A phenylalanine on a short helix lies at the heart of this site, offering a greasy ring for a binder to close around. Beside it runs a loop with exposed backbone and a pair of prolines. The target is a response regulator transcription factor from Bacillaceae, and the binder is a 78-residue minibinder. Every complex here is a computer model, and every binding outcome is a prediction drawn from those models.

Target: MTCHPTITAGNLHLIEEARTHEEKLYVTLQVYMNSFPVKNAYLFRYSHLGYLGEGIISIKHGSLVHIRDIRDDIRSLSPIYSAIYEKKAKYCSGIEYFKQITSRYVSPPHVNSFIVVPITFYSVTIGYICTDEFEENLHVDNQLLVNFTEFGQAVGKILQKSLGPEENELLSPRELEVVRRVSWGESTKEMADAMNISEATIHQYVKSVMKKLKVQNRAHAVAELFRRGLLT

Starting binder: MFEEIIERFKAKATKDMSEKEFMELVISVLQNYMIERNGGHIGIPKEGDFRFTNDEIDYLHDRMRAYYERLLRLRRAQ

Backbone model:
Amino acid sequence: MTCHPTITAGNLHLIEEARTHEEKLYVTLQVYMNSFPVKNAYLFRYSHLGYLGEGIISIKHGSLVHIRDIRDDIRSLSPIYSAIYEKKAKYCSGIEYFKQITSRYVSPPHVNSFIVVPITFYSVTIGYICTDEFEENLHVDNQLLVNFTEFGQAVGKILQKSLGPEENELLSPRELEVVRRVSWGESTKEMADAMNISEATIHQYVKSVMKKLKVQNRAHAVAELFRRGLLT
Amino acid sequence: MFEEIIERFKAKATKDMSEKEFMELVISVLQNYMIERNGGHIGIPKEGDFRFTNDEIDYLHDRMRAYYERLLRLRRAQ
Repeated sequence: MTCHPTITAGNLHLIEEARTHEEKLYVTLQVYMNSFPVKNAYLFRYSHLGYLGEGIISIKHGSLVHIRDIRDDIRSLSPIYSAIYEKKAKYCSGIEYFKQITSRYVSPPHVNSFIVVPITFYSVTIGYICTDEFEENLHVDNQLLVNFTEFGQAVGKILQKSLGPEENELLSPRELEVVRRVSWGESTKEMADAMNISEATIHQYVKSVMKKLKVQNRAHAVAELFRRGLLT
Repeated sequence: MFEEIIERFKAKATKDMSEKEFMELVISVLQNYMIERNGGHIGIPKEGDFRFTNDEIDYLHDRMRAYYERLLRLRRAQ
């Protein structure tokens, strides 16, 4: 695997030791670019409530650039939407690349593809990294995409507070489990027994989910989470 | 504009190009045309800048592929 670097515990340590959220995000991109044969990286926050990808920072030509002016409804960005929903890195090239990019950015003529790397915490995508310039010796294959995916998984826990949506938008692991069990048809009593918690606590989780999703009932909550890729 | 773009592609296309090199040339020709049409600008488009529609992209791609496929048939016939 000469072209497929992996993350080491030492590299993650650099991210964990950063003292501010802003530093954590910057160090994450530095670790990313040191771990993979890529020439740039663009970091985005993802808000599942609005299907919104929001630019934060990029590293291009060795320089940090703020990219807050990039805001995308990712439903119109098929490779990014797929990466977020499937929680797997995706590669976009050829004519599809050109169609996806030309409405937002005029790239140098030699740029003809990109990779999107979802940053995931448990079953929730909280952000993503895009790269569209690579070292010339890089060959994109399934193993490299797996390695990118694993990077996003590894940093997701570290970055949850730095990238995560507003607290009222992020479902806790318990909240997500409750709604998944609702989608399976479990009663409140069944869920309480399965999760070893009270029925009152189940009701509180359901109420919290409906408030966070701004929906009126359990069926709408389930449907909305499937639509946003938070349930599979 | 379409004929100009297609002639730029034909001028650089060869029968020895791989599928990868073909697609790289297609994108390069389209990118160079947009950059020239917009006064050399690279980056986030300015208001009023020229951009291809998806239909225009598909049309040009299909025309360029048809030419490339003819080149491949001529190579195989040799």

That phenylalanine is the target's Phe98. The binder's second and third helices surround it, while the loop between them follows the target's loop. All changes are to the binder, and below, residues numbered 69 or higher belong to the target.

## Design 1: positions 27 and 31

With p.Ile27Leu and p.Gln31Glu in the second helix, predicted affinity falls far below that of the starting binder. Ile27 originally rests against the target's Gly94 and Asn112, and Gln31 against Phe98, Ser107 and Pro109. The variant has no reliable placement, so its contacts cannot be read. Glutamate may be costly here because it brings a charge into a partly buried spot.

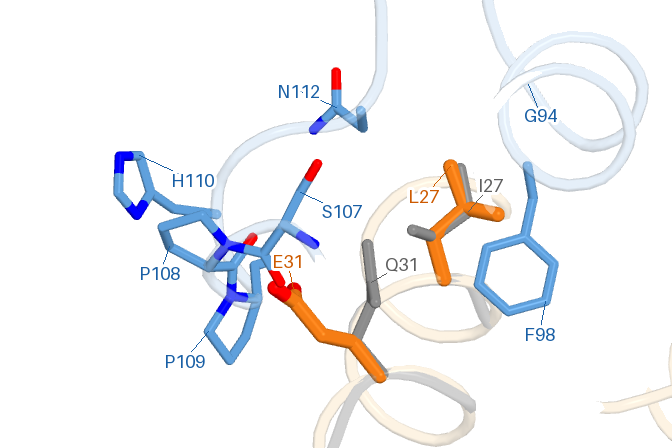
Changes p.Ile27Leu and p.Gln31Glu overlaid on the earlier pose near the target's Gly94, Phe98 and Pro109, with old side chains gray, new ones orange and target residues blue. The close-ups each come from a single predicted structure, whose polar contacts are dashed; a bond that most other predictions lack is treated as absent in the text.

## Design 2: the second helix and the loop

This design combines p.Ile35Lys, p.Ile42Leu, p.Ile44Ala and p.Phe52Glu, and predicted binding is sharply reduced. The original residues cover the target's Val106 and Pro109, Pro108, Tyr105, and Phe98, respectively. No convincing complex emerges. Trading so much nonpolar surface for charges and a small alanine is a plausible cause, and the starting binder remains the running best.

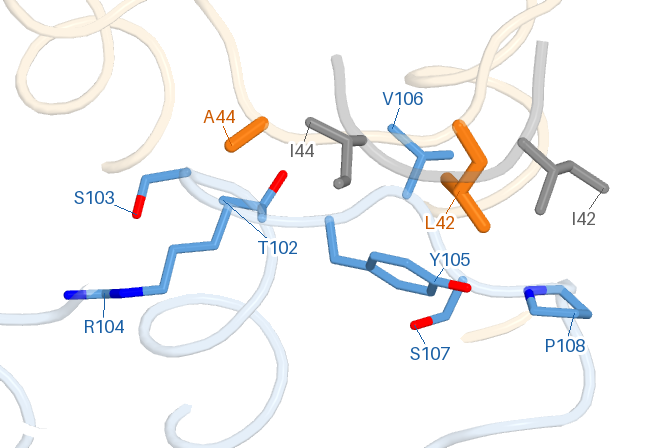
Changes p.Ile42Leu and p.Ile44Ala overlaid on the earlier pose beside the target's Tyr105, Val106 and Pro108.

## Design 3: positions 41 and 54

Predicted affinity rises with p.His41Arg in the loop and p.Asn54Leu in the third helix. Arg41, like the histidine, only grazes the target's Val106. Leu54 lies against Lys99 as the asparagine did, and may better suit that lysine's hydrocarbon stem. Elsewhere, binder Ile27 reaches Phe98 and Ile42 reaches Val106. Neither change can be credited alone, and both enter the running best.

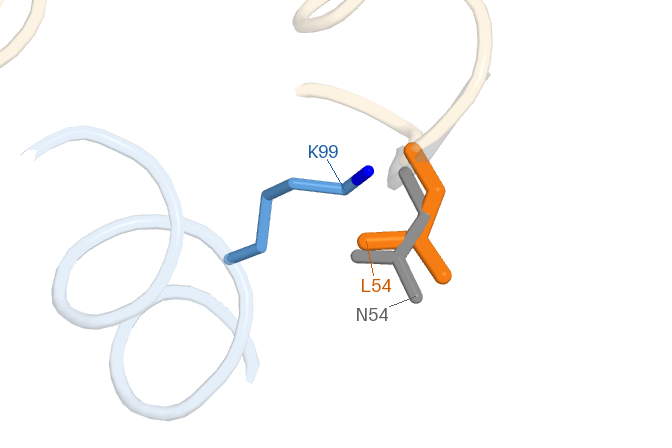
Change p.Asn54Leu beside the target's Lys99.

## Design 4: positions 31 and 34

The pair p.Gln31Gly and p.Met34Ile gives lower predicted affinity than the running best. Gln31 packs between the target's Phe98, Ser107 and Pro109 and hydrogen-bonds to the backbone of Ser107 and Val111, whereas glycine scarcely reaches Phe98. Ile34 keeps methionine's contact with Phe98 and adds Val106. The emptied space at 31 may matter more, and glycine also tends to loosen helices.

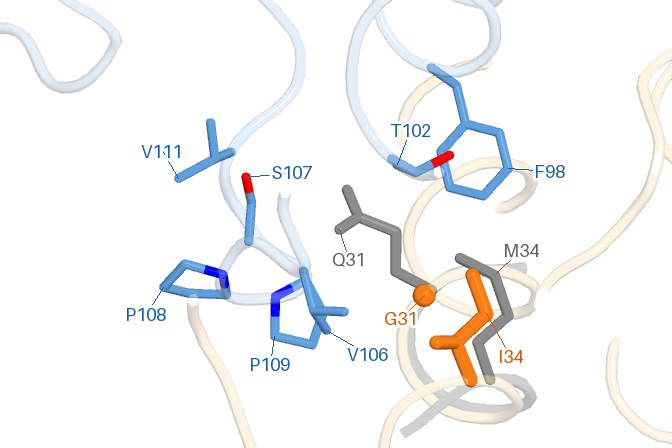
Changes p.Gln31Gly and p.Met34Ile near the target's Phe98, Val106, Ser107 and Pro109.

## Design 5: position 27

Tested alone, p.Ile27Leu reduces predicted binding. Leucine keeps isoleucine's contacts with the target's Gly94, Phe98 and Asn112 and adds Ile95, but nearby binder Gln31 no longer packs against Ser107. The two side chains differ only in where they branch, which suggests that shape matters here more than an extra contact. Ile27 stays.

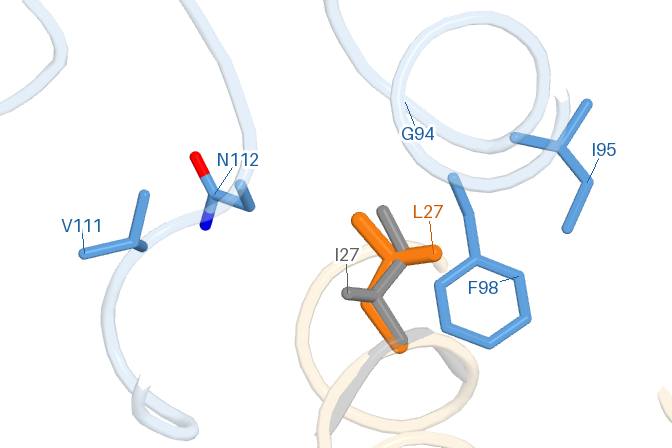
Change p.Ile27Leu among the target's Gly94, Ile95, Phe98 and Asn112.

## Design 6: positions 30, 31, 35 and 51

Next come p.Leu30Val, p.Gln31Lys, p.Ile35Lys and p.Arg51Gly, and predicted affinity falls. Val30 still touches the target's Phe98, but Lys31 leaves the ring, hydrogen-bonding to Tyr97, Ser107 and the backbone of Pro108 and Val111. Lys35 keeps Pro109 but loses Val106, and Gly51 gives up a faint contact with Thr102 and Ser103.

Packing around Phe98 also shifts: binder Met34 and Phe52 lose it while Met23 and Val26 gain it. The new hydrogen bonds apparently do not make up for this rearrangement.

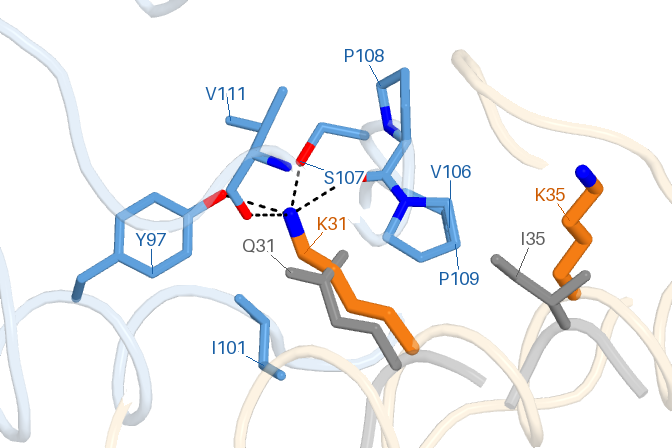
Changes p.Gln31Lys and p.Ile35Lys near the target's Tyr97, Val106, Ser107 and Pro109.

## Design 7: positions 28, 44, 52 and 58

Together, p.Ser28Ala, p.Ile44Ser, p.Phe52Tyr and p.Asp58Pro bring a large drop in predicted affinity. Beforehand, Ser28 brushes the target's Pro109, Ile44 lies on Tyr105, Phe52 meets Phe98, and Asp58 forms a salt bridge with Lys99. The variant's pose is too uncertain to interpret. Proline is one suspect, since it removes that charge pairing and can kink the third helix.

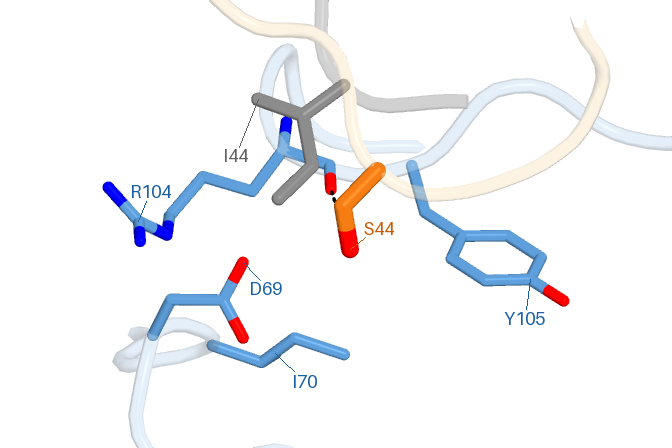
Change p.Ile44Ser near the target's Asp69, Ile70 and Tyr105.

## Design 8: positions 24, 43, 51 and 57

Predicted affinity is much lower with p.Glu24Asp, p.Gly43Ser, p.Arg51Ala and p.Ile57Met. Glu24 and Arg51 make only glancing contacts in the running best. Gly43, however, forms a backbone hydrogen bond with the target's Val106, and Ile57 nestles among Ile95, Phe98 and Lys99. Serine could crowd the backbone pairing, or methionine could fit poorly, but without a trustworthy pose the cause stays open.

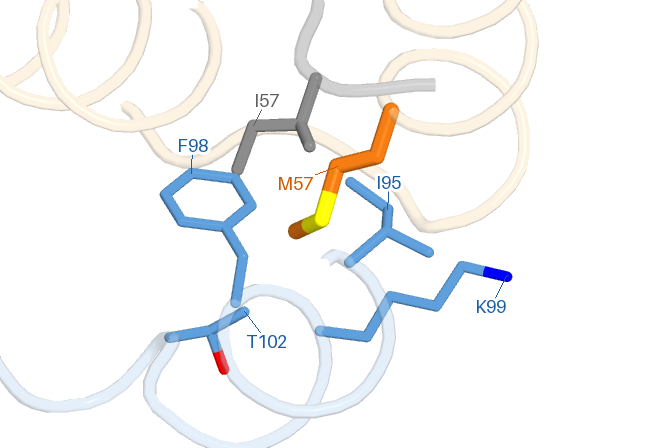
Change p.Ile57Met near the target's Ile95, Phe98, Lys99 and Thr102.

## Design 9: position 45

A single loop change, p.Pro45Leu, improves predicted binding. Proline touches the target's Arg104 and Tyr105. Leucine extends this to Ser103 and Val106 and forms a backbone-to-backbone hydrogen bond with Arg104, while binder Ile42 shifts from Val106 to Ser107. Proline has no backbone NH to donate, so restoring that group is a likely source of the gain. Leu45 joins the running best.

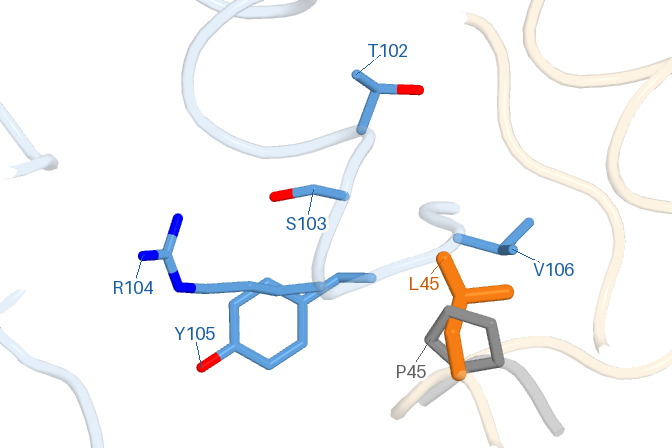
Change p.Pro45Leu along the target's Ser103, Arg104, Tyr105 and Val106.

## Design 10: positions 31, 51, 54 and 61

With p.Gln31Leu, p.Arg51Tyr, p.Leu54Asn and p.His61Tyr, predicted binding is reduced. Leu31 keeps glutamine's packing partners but cannot hydrogen-bond to the target's Ser107 backbone. Tyr51 packs against Thr102 and Ser103, giving up arginine's bond to the Ser103 backbone. Positions 54 and 61 still touch Lys99 and Ile95, respectively. The lost hydrogen bonds may contribute, as may undoing Leu54.

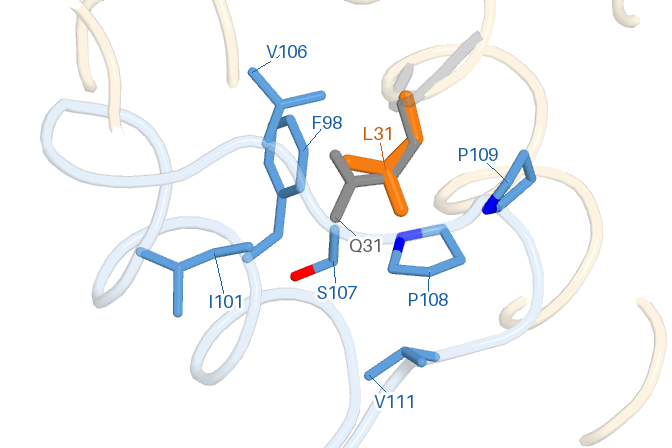
Change p.Gln31Leu among the target's Phe98, Ser107 and Pro109.

## Design 11: positions 24, 31, 44 and 51

The set p.Glu24Ser, p.Gln31Asn, p.Ile44Lys and p.Arg51Tyr raises predicted affinity. Ser24 hydrogen-bonds to the target's Asn112, which glutamate hardly touched. The shorter Asn31 leaves Phe98 and trades glutamine's Ser107 bond for bonds to the backbone of Pro108, Pro109 and Val111. Lys44 keeps Tyr105 and swaps packing on Asp69 and Ile70 for a bond to the Asp69 backbone.

Tyr51 again covers Thr102 and Ser103. Elsewhere, binder Met34 gains contact with Thr102, Phe52 forms a backbone hydrogen bond to it, and Asn38 reaches Val106, though Ile42 loses Ser107. Well-placed polar groups seem to suit this exposed backbone, but no change is isolated. All four are carried forward.

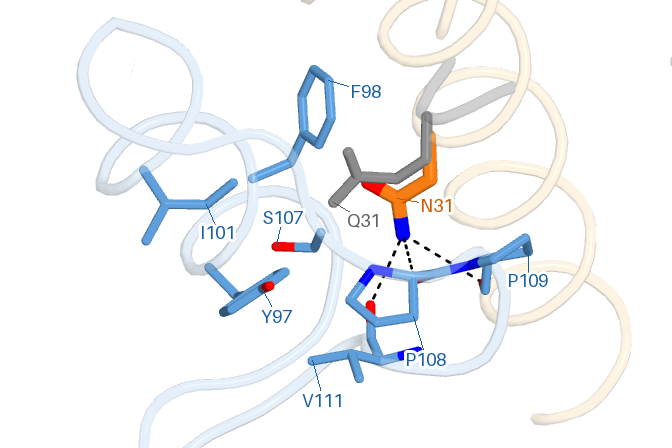
Change p.Gln31Asn beside the target's Ser107, Pro108, Pro109 and Val111.

## Design 12: position 30

Predicted affinity falls with p.Leu30Tyr. Leucine touches the target's Phe98, and tyrosine reaches Thr102 as well. Binder Val26 and His61 gain Phe98, but Ile27 loses Gly94 and Ile95, and Asn31 loses its bond to the Pro109 backbone. The larger ring probably pushes the second helix out of its close fit, so Leu30 stays.

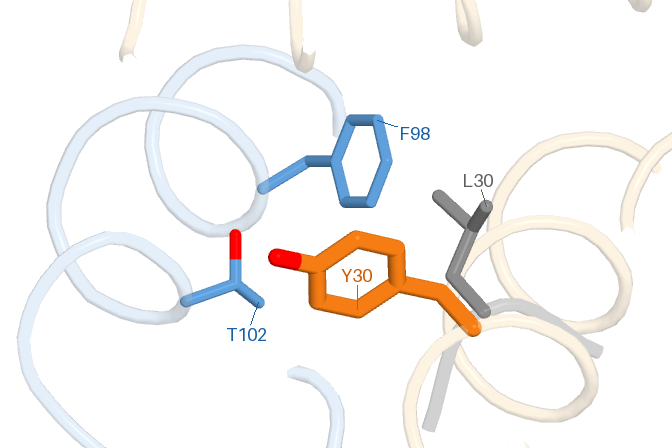
Change p.Leu30Tyr against the target's Phe98 and Thr102.

## Design 13: position 26

After p.Val26Met, predicted binding is essentially unchanged. Valine only skims the target's Ile95, while the longer methionine packs against it. Binder Met23, Ile27, Ile57 and His61 already cover that residue, so more contact may add little. The running best keeps valine.

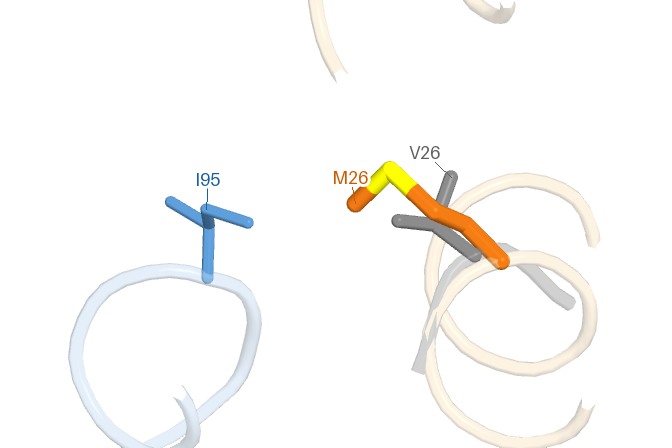
Change p.Val26Met beside the target's Ile95.

## Design 14: position 45

The change p.Leu45Asn leaves predicted affinity about level. Asparagine still packs against the target's Arg104 and Tyr105, and replaces leucine's other packing with hydrogen bonds to the backbone of Thr102, Ser103 and Val106. These very different residues share the backbone bond with Arg104, supporting the idea that it underlies the gain over proline. Leu45 is retained.

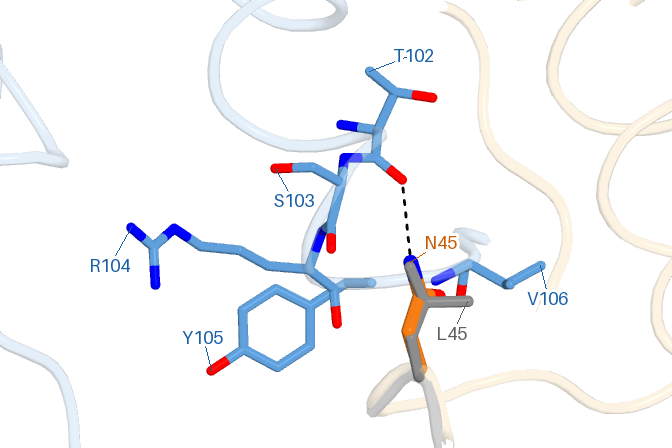
Change p.Leu45Asn along the target's loop from Thr102 to Val106.

## Design 15: positions 24 and 31

Predicted affinity is lower with p.Ser24Asp and p.Asn31Arg. Asp24 preserves the hydrogen bond to the target's Asn112. Arg31 bonds to Ser107, Asn112 and the backbone of Pro108 and Val111, but not to Pro109 as asparagine did. Meanwhile binder Ile27 loses Ile95, Asn32 loses Pro109 and Met34 loses Thr102. Arginine's bulk may disturb the helix's seating, although the aspartate could also contribute.

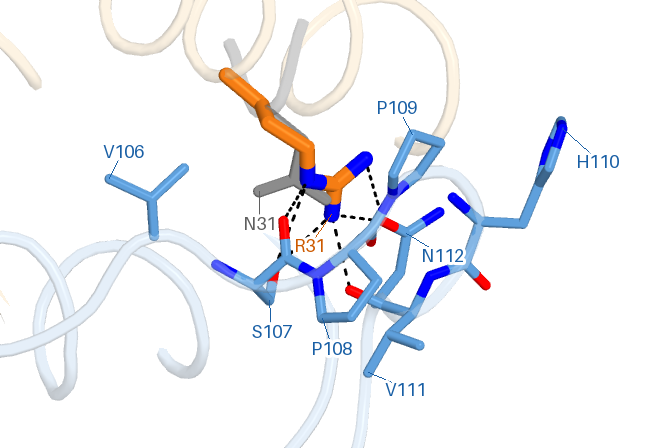
Change p.Asn31Arg beside the target's Ser107, Pro108, Pro109, Val111 and Asn112.

## What this target wants

The best overall is design 11, with far higher predicted affinity than the starting binder and a confidently modelled interface. It carries p.Glu24Ser, p.Gln31Asn, p.His41Arg, p.Ile44Lys, p.Pro45Leu, p.Arg51Tyr and p.Asn54Leu.

Final binder: MFEEIIERFKAKATKDMSEKEFMSLVISVLNNYMIERNGGRIGKLKEGDFYFTLDEIDYLHDRMRAYYERLLRLRRAQ

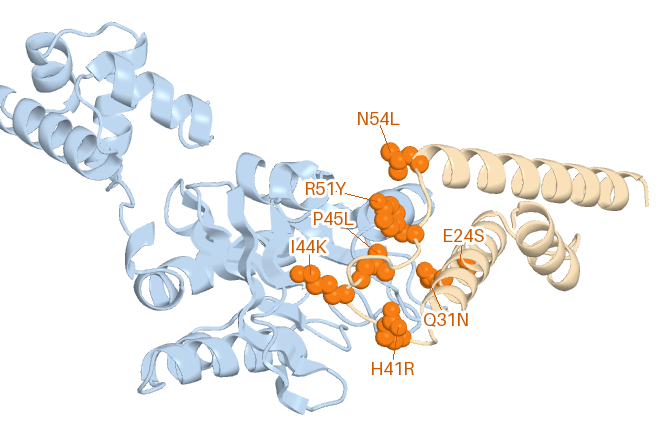
The final complex, with the target pale blue, the binder pale orange and side chains that differ from the start shown as orange spheres.

The predictions favor a snug hydrophobic collar around the target's Phe98, built from binder Ile27, Leu30, Met34, Phe52 and Ile57. Shape counts, since leucine at 27 and tyrosine at 30 each lower predicted affinity despite adding contacts. At the edge, the best model has Leu54 against the target's Lys99 and Asp58 pairing with its charge.

Along the target's loop, the predictions favor backbone pairing from Gly43 and a residue with a free NH at 45, where leucine and asparagine serve about equally. Ile35 and Ile42 cover the target's prolines. Small polar residues at 24 and 31, lysine at 44 and tyrosine at 51 are favored as a group.

The models argue against proline at 45 and extra bulk at 30. With less certainty, because these changes come in combinations, they also disfavor glycine, leucine or a charged residue at 31, charges at 35 or 52, and proline in the third helix.